# Substitutions in a minibinder against an Effusibacillus DUF402 domain-containing protein

Target sequence: MRKVTIISTKHNEARHRVWESAWVKAENPLLLLIPAHTPVYNPDGSVWSSPYGVEAHFSPAHWFNAFVLKKEEGTEWYCNVASPAQYDAEAGIVRFVDYDLDVYVYADGTHKVLDREEFEENSRVMGYPQEVRERVEQGLQELLRAIHERRGPFKDSNQRTRL

Starting binder sequence: MELTLEDFRSSAALLGYDPDDFVRLEVLDERETPKGNTEFSAVAVRKDGTAVAATLTHLKELGAPVQALRVDAEPEDAADAPRLR

Predicted starting complex, target first:
Amino acid sequence: MRKVTIISTKHNEARHRVWESAWVKAENPLLLLIPAHTPVYNPDGSVWSSPYGVEAHFSPAHWFNAFVLKKEEGTEWYCNVASPAQYDAEAGIVRFVDYDLDVYVYADGTHKVLDREEFEENSRVMGYPQEVRERVEQGLQELLRAIHERRGPFKDSNQRTRL
Amino acid sequence: MELTLEDFRSSAALLGYDPDDFVRLEVLDERETPKGNTEFSAVAVRKDGTAVAATLTHLKELGAPVQALRVDAEPEDAADAPRLR
């Protein structure tokens, strides 16, 4: 499998979150494996890692991605409303633009939409064009539908509510 | 929610520190961020008495036990210099 760095940015091209390494499991659609203990850099200079493996699913057209968190006690999902990823195989880079909104899906199948306030502020400060705001809202709606319908990255959910 | 020395050690290893060098963690402040994470300001003390000032954040949006570490300063003293002592 090929090794890549995952680089996210904000609308103004500022670096956001960077996963140091991941492995290309599939292309079309793009599926990356992020091993446990992979360094992840936040924009404030902090670093962390997960003690569990992560599968990153990227849509070629929809404005969301889904990070499948393979936690020991049950799978959860961290999803970004984001531009479709661009895979540069020669440079070994996968890039996407993070549009602030996130959705967390718990092991019991419930979810939470995060950071609406961040989206509203960044839209104002960075001057998101109307087209971008519409794609972000569209992306959120498609993501929530995929979660509800258990499609794509959500299809193999082992969502035991009796824990 | 208590920040432990092992929480610091685990994250510090990602930055190339030797986790066994650290013997004590002193938490100086704890606050909740606007995103609902818990942010700790701390000092991690080494066996030789030198210290690292750090910020650790429990990233609740990613679930426990994920803690993000930022090193804010290494207090400068002669122990950090490559000079013979």

All structures and binding effects described here were computed, not measured.

## Strand 4 and the preceding loop

The first variant carried Q67F in binder strand 4, where the glutamine only grazed target V47 and W48. Introduced into the starting binder, it improved predicted affinity and was kept. F67 touched the target no more than Q67 had, but binder E61 gained packing and a backbone hydrogen bond with target Y104, while binder L62 lost its packing on target Y78. The benefit may have come indirectly, through a shift in the loop carrying these two binder residues.

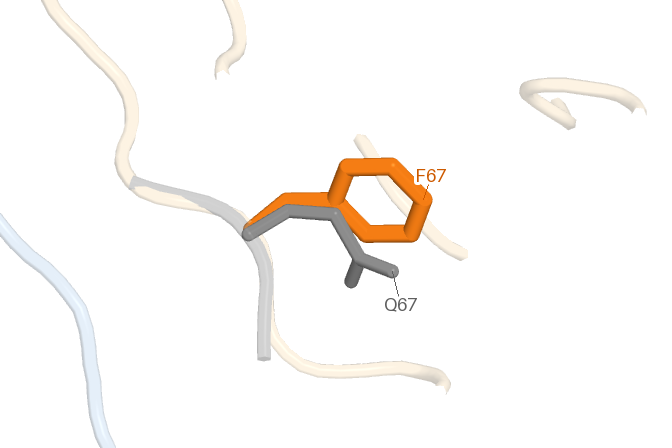
Binder substitution Q67F, with the old side chain gray and the new one orange; target residues, blue in close-ups, are too distant to be drawn here. Each close-up shows one of several predicted models, with close polar atoms joined by dashes; the description keeps to bonds found in a majority of the models.

L69H replaced a strand 4 leucine whose backbone was hydrogen bonded to that of target V47. This variant was predicted to bind far more weakly than the incumbent and was discarded. H69 retained the bond, so the contacts did not explain the loss; a polar ring may support this strand less well than leucine.

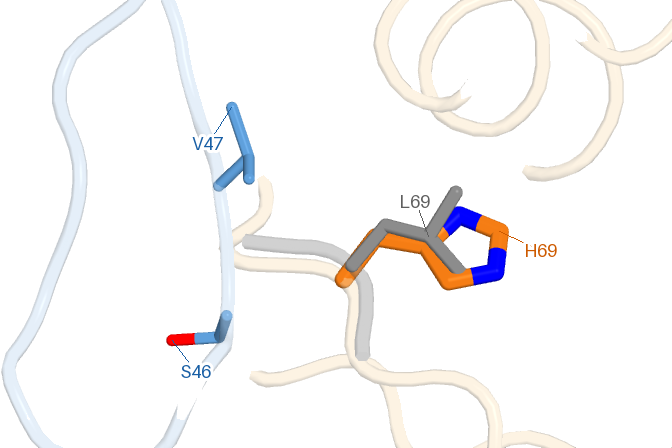
Binder substitution L69H beside target S46 and V47.

E61H was combined with L69P. Binder E61 had packed on target Y104 and made backbone hydrogen bonds with target K71 and Y104, while binder L69 paired with target V47. The combination severely impaired predicted binding and was dropped. No reliable complex could be modelled. Proline lacks an amide hydrogen and fits poorly in strands, making it a plausible cause, although neither substitution was isolated.

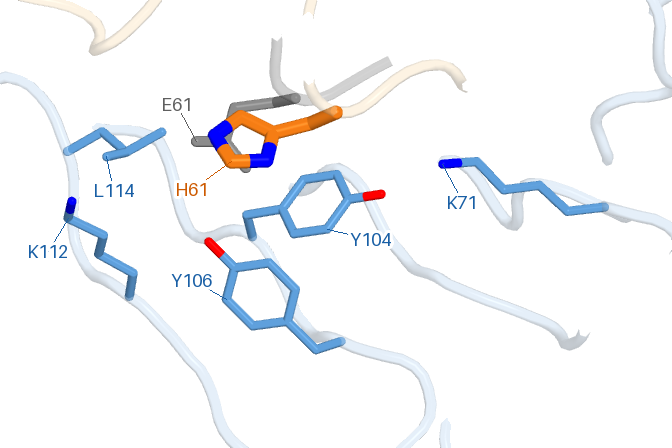
Binder substitution E61H with target K71, Y104, Y106, K112 and L114.

S11T altered a helix 1 residue in faint contact with target V47, and E61F replaced the loop glutamate lying against target Y104. Versus the incumbent, this variant was predicted to bind better, and both substitutions were carried forward. T11 remained peripheral. F61 kept the glutamate's contacts and added packing on target L114, although binder V66 eased away from target W48. An aromatic ring probably suited the tyrosine and leucine surface better than a carboxylate, but the gain belonged to the pair.

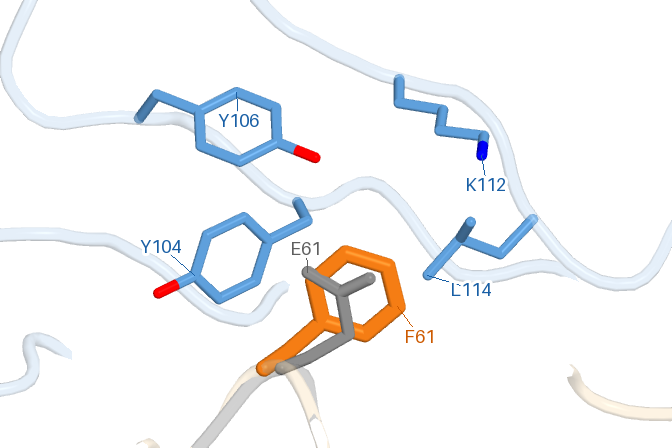
Binder substitution E61F with target Y104, Y106, K112 and L114.

F61S and L62I changed adjacent loop residues: F61 lay on target Y104 and L114, while L62 packed on target W48 and made a backbone hydrogen bond with target Y52. Together they lowered computed affinity and were not kept. S61 merely brushed target Y78 and L114, and I62 packed on target W48 and Y78 but lost the hydrogen bond. Serine was probably too small to replace the ring, and a β-branched neighbour may also have reshaped the loop.

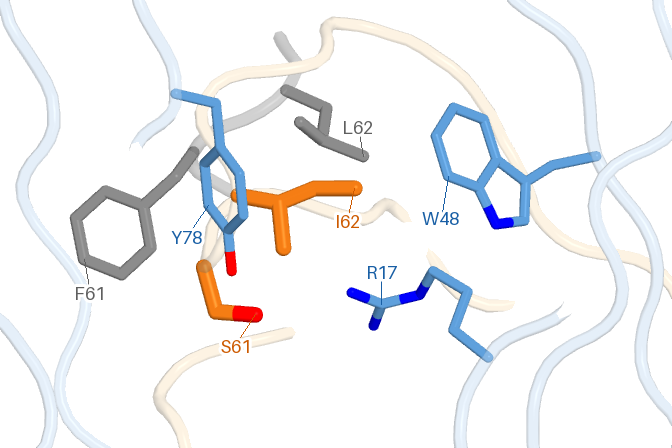
Binder substitutions F61S and L62I with target R17, W48 and Y78, the old binder superimposed on the new pose.

In the same loop, G63I and V66Y replaced a glycine just reaching target K71 and a valine skimming target W48 through P51. The variant was predicted to bind much more weakly, so the incumbent stood. Y66 packed on target P51 and Y52, and I63 made only glancing contacts. Backbone hydrogen bonds were lost between binder F61 and target K71 and between binder L62 and target Y52, suggesting that added bulk, or the loss of glycine's flexibility, displaced the loop.

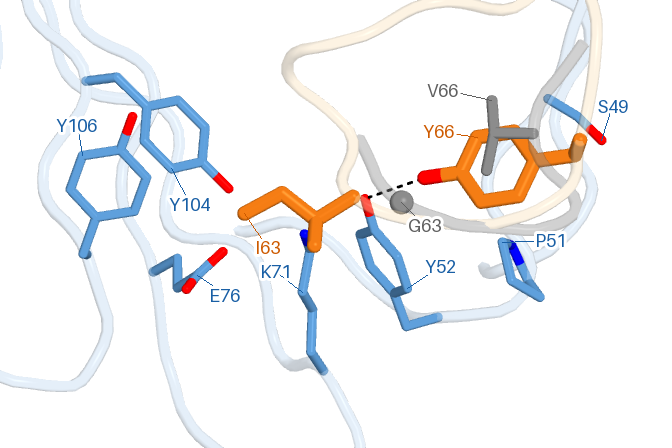
Binder substitutions V66Y and G63I with target S49, P51, Y52, K71, E76, Y104 and Y106.

## The surface around target W48 and its periphery

T11S restored the serine at the fringe of target V47, accompanied by P65S in the loop and P82A in helix 2, where neither proline had a lasting target contact. The three together improved predicted binding, and this variant became the incumbent. None of the new residues gained a contact, but binder V66 again packed on target W48. Removing the adjacent proline may have let the valine settle, though the individual effects were not separated.

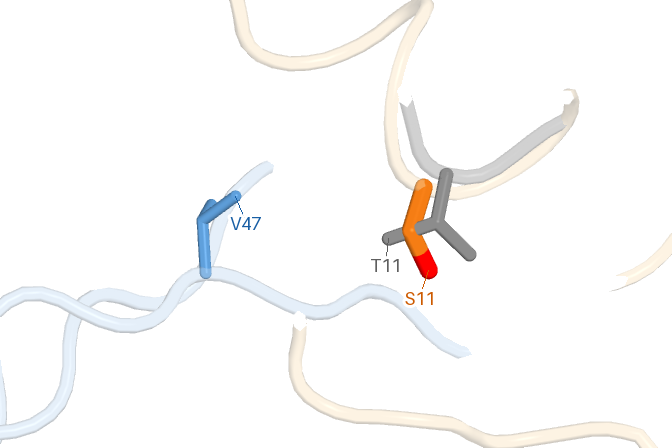
Binder substitution T11S near target V47.

K35Q, L59R and F67L came next. Binder loop residue K35 formed a salt bridge with target E118, L59 in binder strand 3 packed on target W48, and binder F67 lay at the edge of the interface. Versus the incumbent, the variant was predicted to bind far worse and was set aside. Q35 had no stable contact, R59 sat near the like-charged target R17, and L67 stayed marginal. Binder F61 and L62 gained packing on target Y78, but F61 lost its hold on target K71 and Y104. The missing salt bridge, charge repulsion and shifted loop could all have contributed.

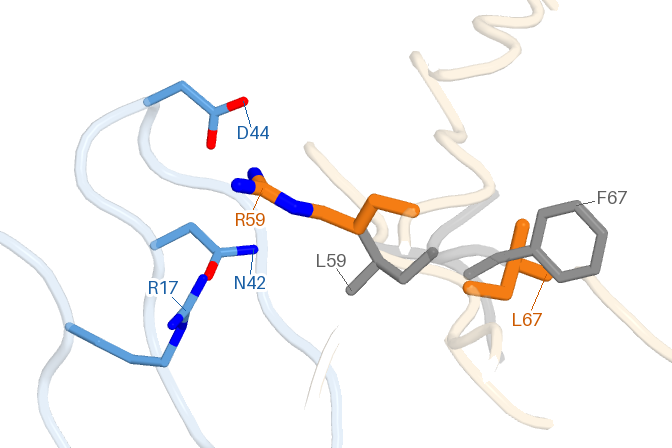
Binder substitutions L59R and F67L with target R17, N42 and D44, the old binder superimposed on the new pose.

F67R and A68E placed charges in strand 4, where F67 grazed target V47 and W48 and A68 packed against that tryptophan. Introduced together, they sharply reduced modelled affinity and were rejected. Yet E68 hydrogen bonded to target N42 and packed on target S46 and W48, binder V66 gained packing on target S50, and R67 remained peripheral. These contacts did not account for the loss. Partly burying a carboxylate, or removing the phenylalanine, may have outweighed them.

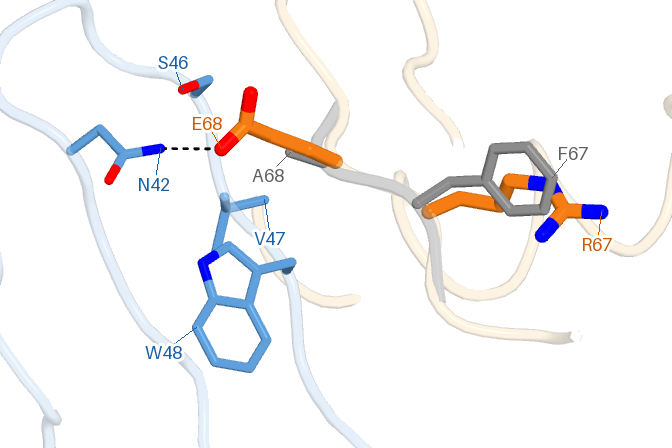
Binder substitutions A68E and F67R with target N42, S46, V47 and W48.

S41T added a methyl group to a strand 2 residue with no persistent target contact. The variant was predicted to bind about as strongly as the incumbent, which was retained. T41 did not engage the target either, consistent with a conservative change outside the interface.

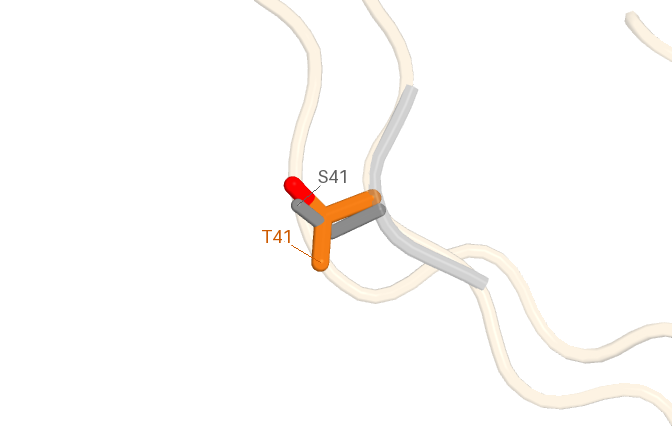
Binder substitution S41T, with no target residue near enough to be drawn.

S11M, F61M and V66Y replaced, respectively, the serine near target V47, the ring on target Y104 and L114, and the valine on target W48. This set greatly impaired predicted binding and was not adopted. All three new side chains found packing: M11 on target W48, M61 on target Y78, Y104 and L114, and Y66 on target S50, P51 and Y52. However, the backbone hydrogen bonds with target K71 and Y52 disappeared. Both variants containing V66Y lost these same bonds, which implicated the bulky tyrosine without isolating it.

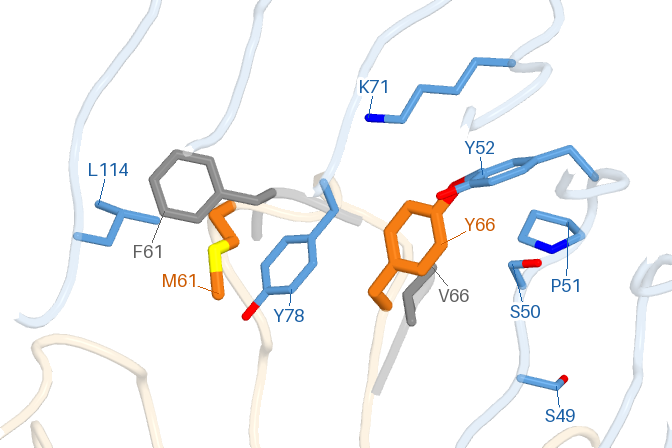
Binder substitutions F61M and V66Y with target S49, S50, P51, Y52, K71, Y78 and L114.

A68M lengthened the strand 4 side chain resting on target W48. Versus the incumbent, it was predicted to bind about equally well, and alanine was kept. M68 reached target S46 as well as W48, and binder K35 gained packing on target D115. The site apparently had room for a flexible, uncharged side chain, but the extra contact brought no clear benefit.

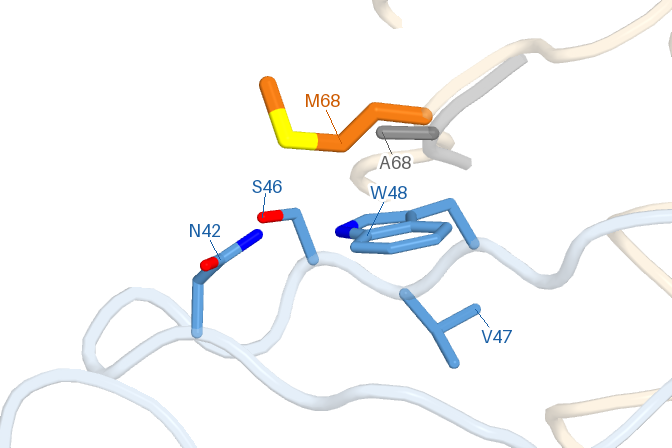
Binder substitution A68M with target N42, S46, V47 and W48.

## Salt bridges and neighbouring hydrophobic contacts

K35H and L59W replaced the lysine paired with target E118 and the leucine against target W48. Introduced into the binder, they compromised predicted affinity and were discarded. H35 only brushed target D115, and W59 held no consistent contact. Histidine, shorter and mostly neutral, was probably a poor partner for this acidic patch, while tryptophan may not have fitted the leucine's space.

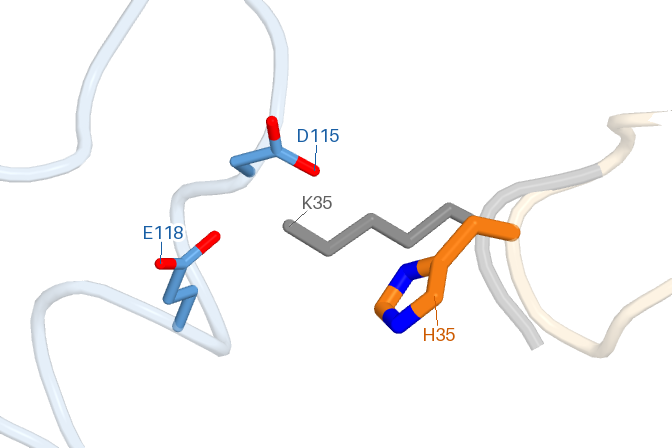
Binder substitution K35H with target D115 and E118.

L69W and R70L altered strand 4 where L69 paired with the backbone of target V47, and where R70 formed a salt bridge with target D44 and packed on target S46. This variant was predicted to bind far more weakly than the incumbent and was dropped. Its placement on the target was too uncertain to assign contacts. Leucine could not have preserved the salt bridge, and the large indole may have disturbed the strand pairing.

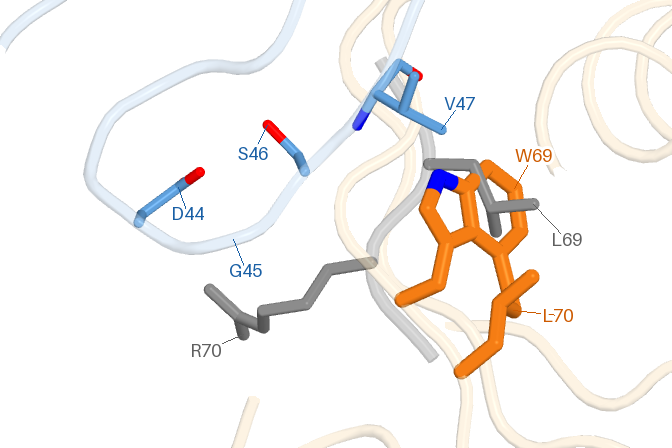
Binder substitutions R70L and L69W with target D44, G45, S46 and V47, the variant superimposed on the earlier design's pose.

L59M and A68K changed two strand residues that both packed on target W48. The pair weakened computed binding, leaving the incumbent in place. K68 packed on target S46 and W48, but binder M59 and V66 no longer packed on the tryptophan. Thinner hydrophobic cover of that ring was a likely reason, and the new charge may have added to the cost.

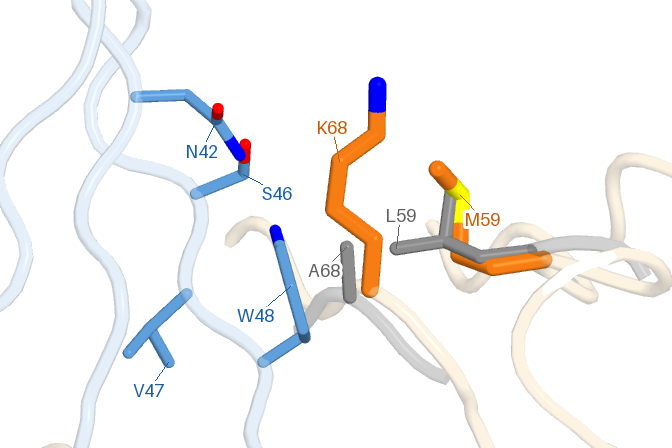
Binder substitutions A68K and L59M with target N42, S46, V47 and W48.

L3I, L15F and F61H were made together. Binder L3, near the N terminus, had no regular target contact; L15 in binder helix 1 packed on target V47; and binder F61 lay on target Y104 and L114. Versus the incumbent, predicted binding was far worse, and none was kept. I3 stayed out of the interface and F15 still met target V47, but binder L14 exchanged packing on target S49 for target P39. H61 kept its backbone hydrogen bonds and its packing on target Y104, while trading target L114 for Y106. A more polar ring in the loop or crowding by the helix could have been responsible.

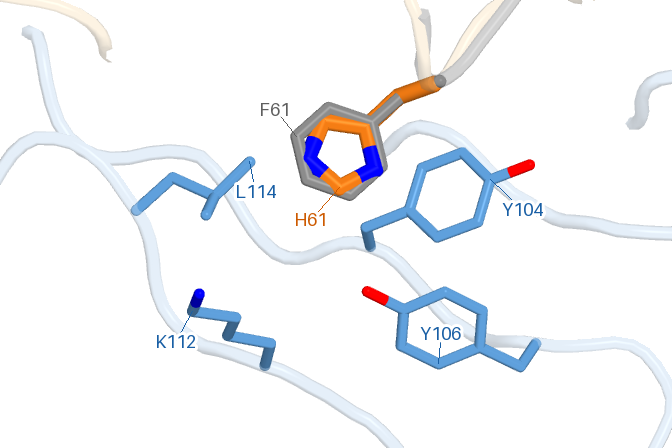
Binder substitution F61H with target Y104, Y106, K112 and L114.

## The interface as a whole

The best design overall carried E61F, P65S, Q67F and P82A, with position 11 returned to serine. It was predicted to bind far better than the starting binder, and its interface was modelled with confidence.

Final binder sequence: MELTLEDFRSSAALLGYDPDDFVRLEVLDERETPKGNTEFSAVAVRKDGTAVAATLTHLKFLGASVFALRVDAEPEDAADAARLR

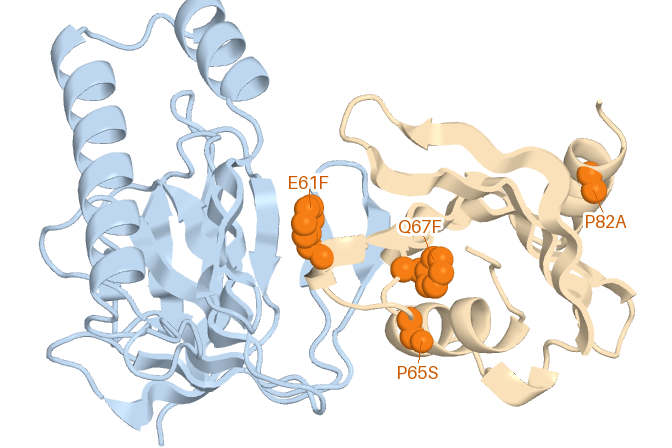
The final complex, with the target pale blue, the binder pale orange and side chains that differ from the start shown as orange spheres.

The predictions favored a binder that covered target V47 and W48 with aliphatic side chains: binder L14 and L15 on the valine, and binder L14, L59, L62, V66 and A68 on the tryptophan. Binder L69 supplied backbone pairing with target V47, and every variant that replaced it fared far worse. Around this core, the predictions favored long, positive side chains at binder K35 and R70, opposite target E118 and D44. They also favored phenylalanine at binder position 61, against target Y104 and L114, and at position 67, where its benefit appeared indirect.

Changes to avoid, inferred mostly from combined substitutions, included charges at binder positions 59 and 68, tyrosine at 66, and removal of either salt bridge. Added packing did not rescue predicted binding when the loop lost its backbone hydrogen bonds with target K71 and Y52.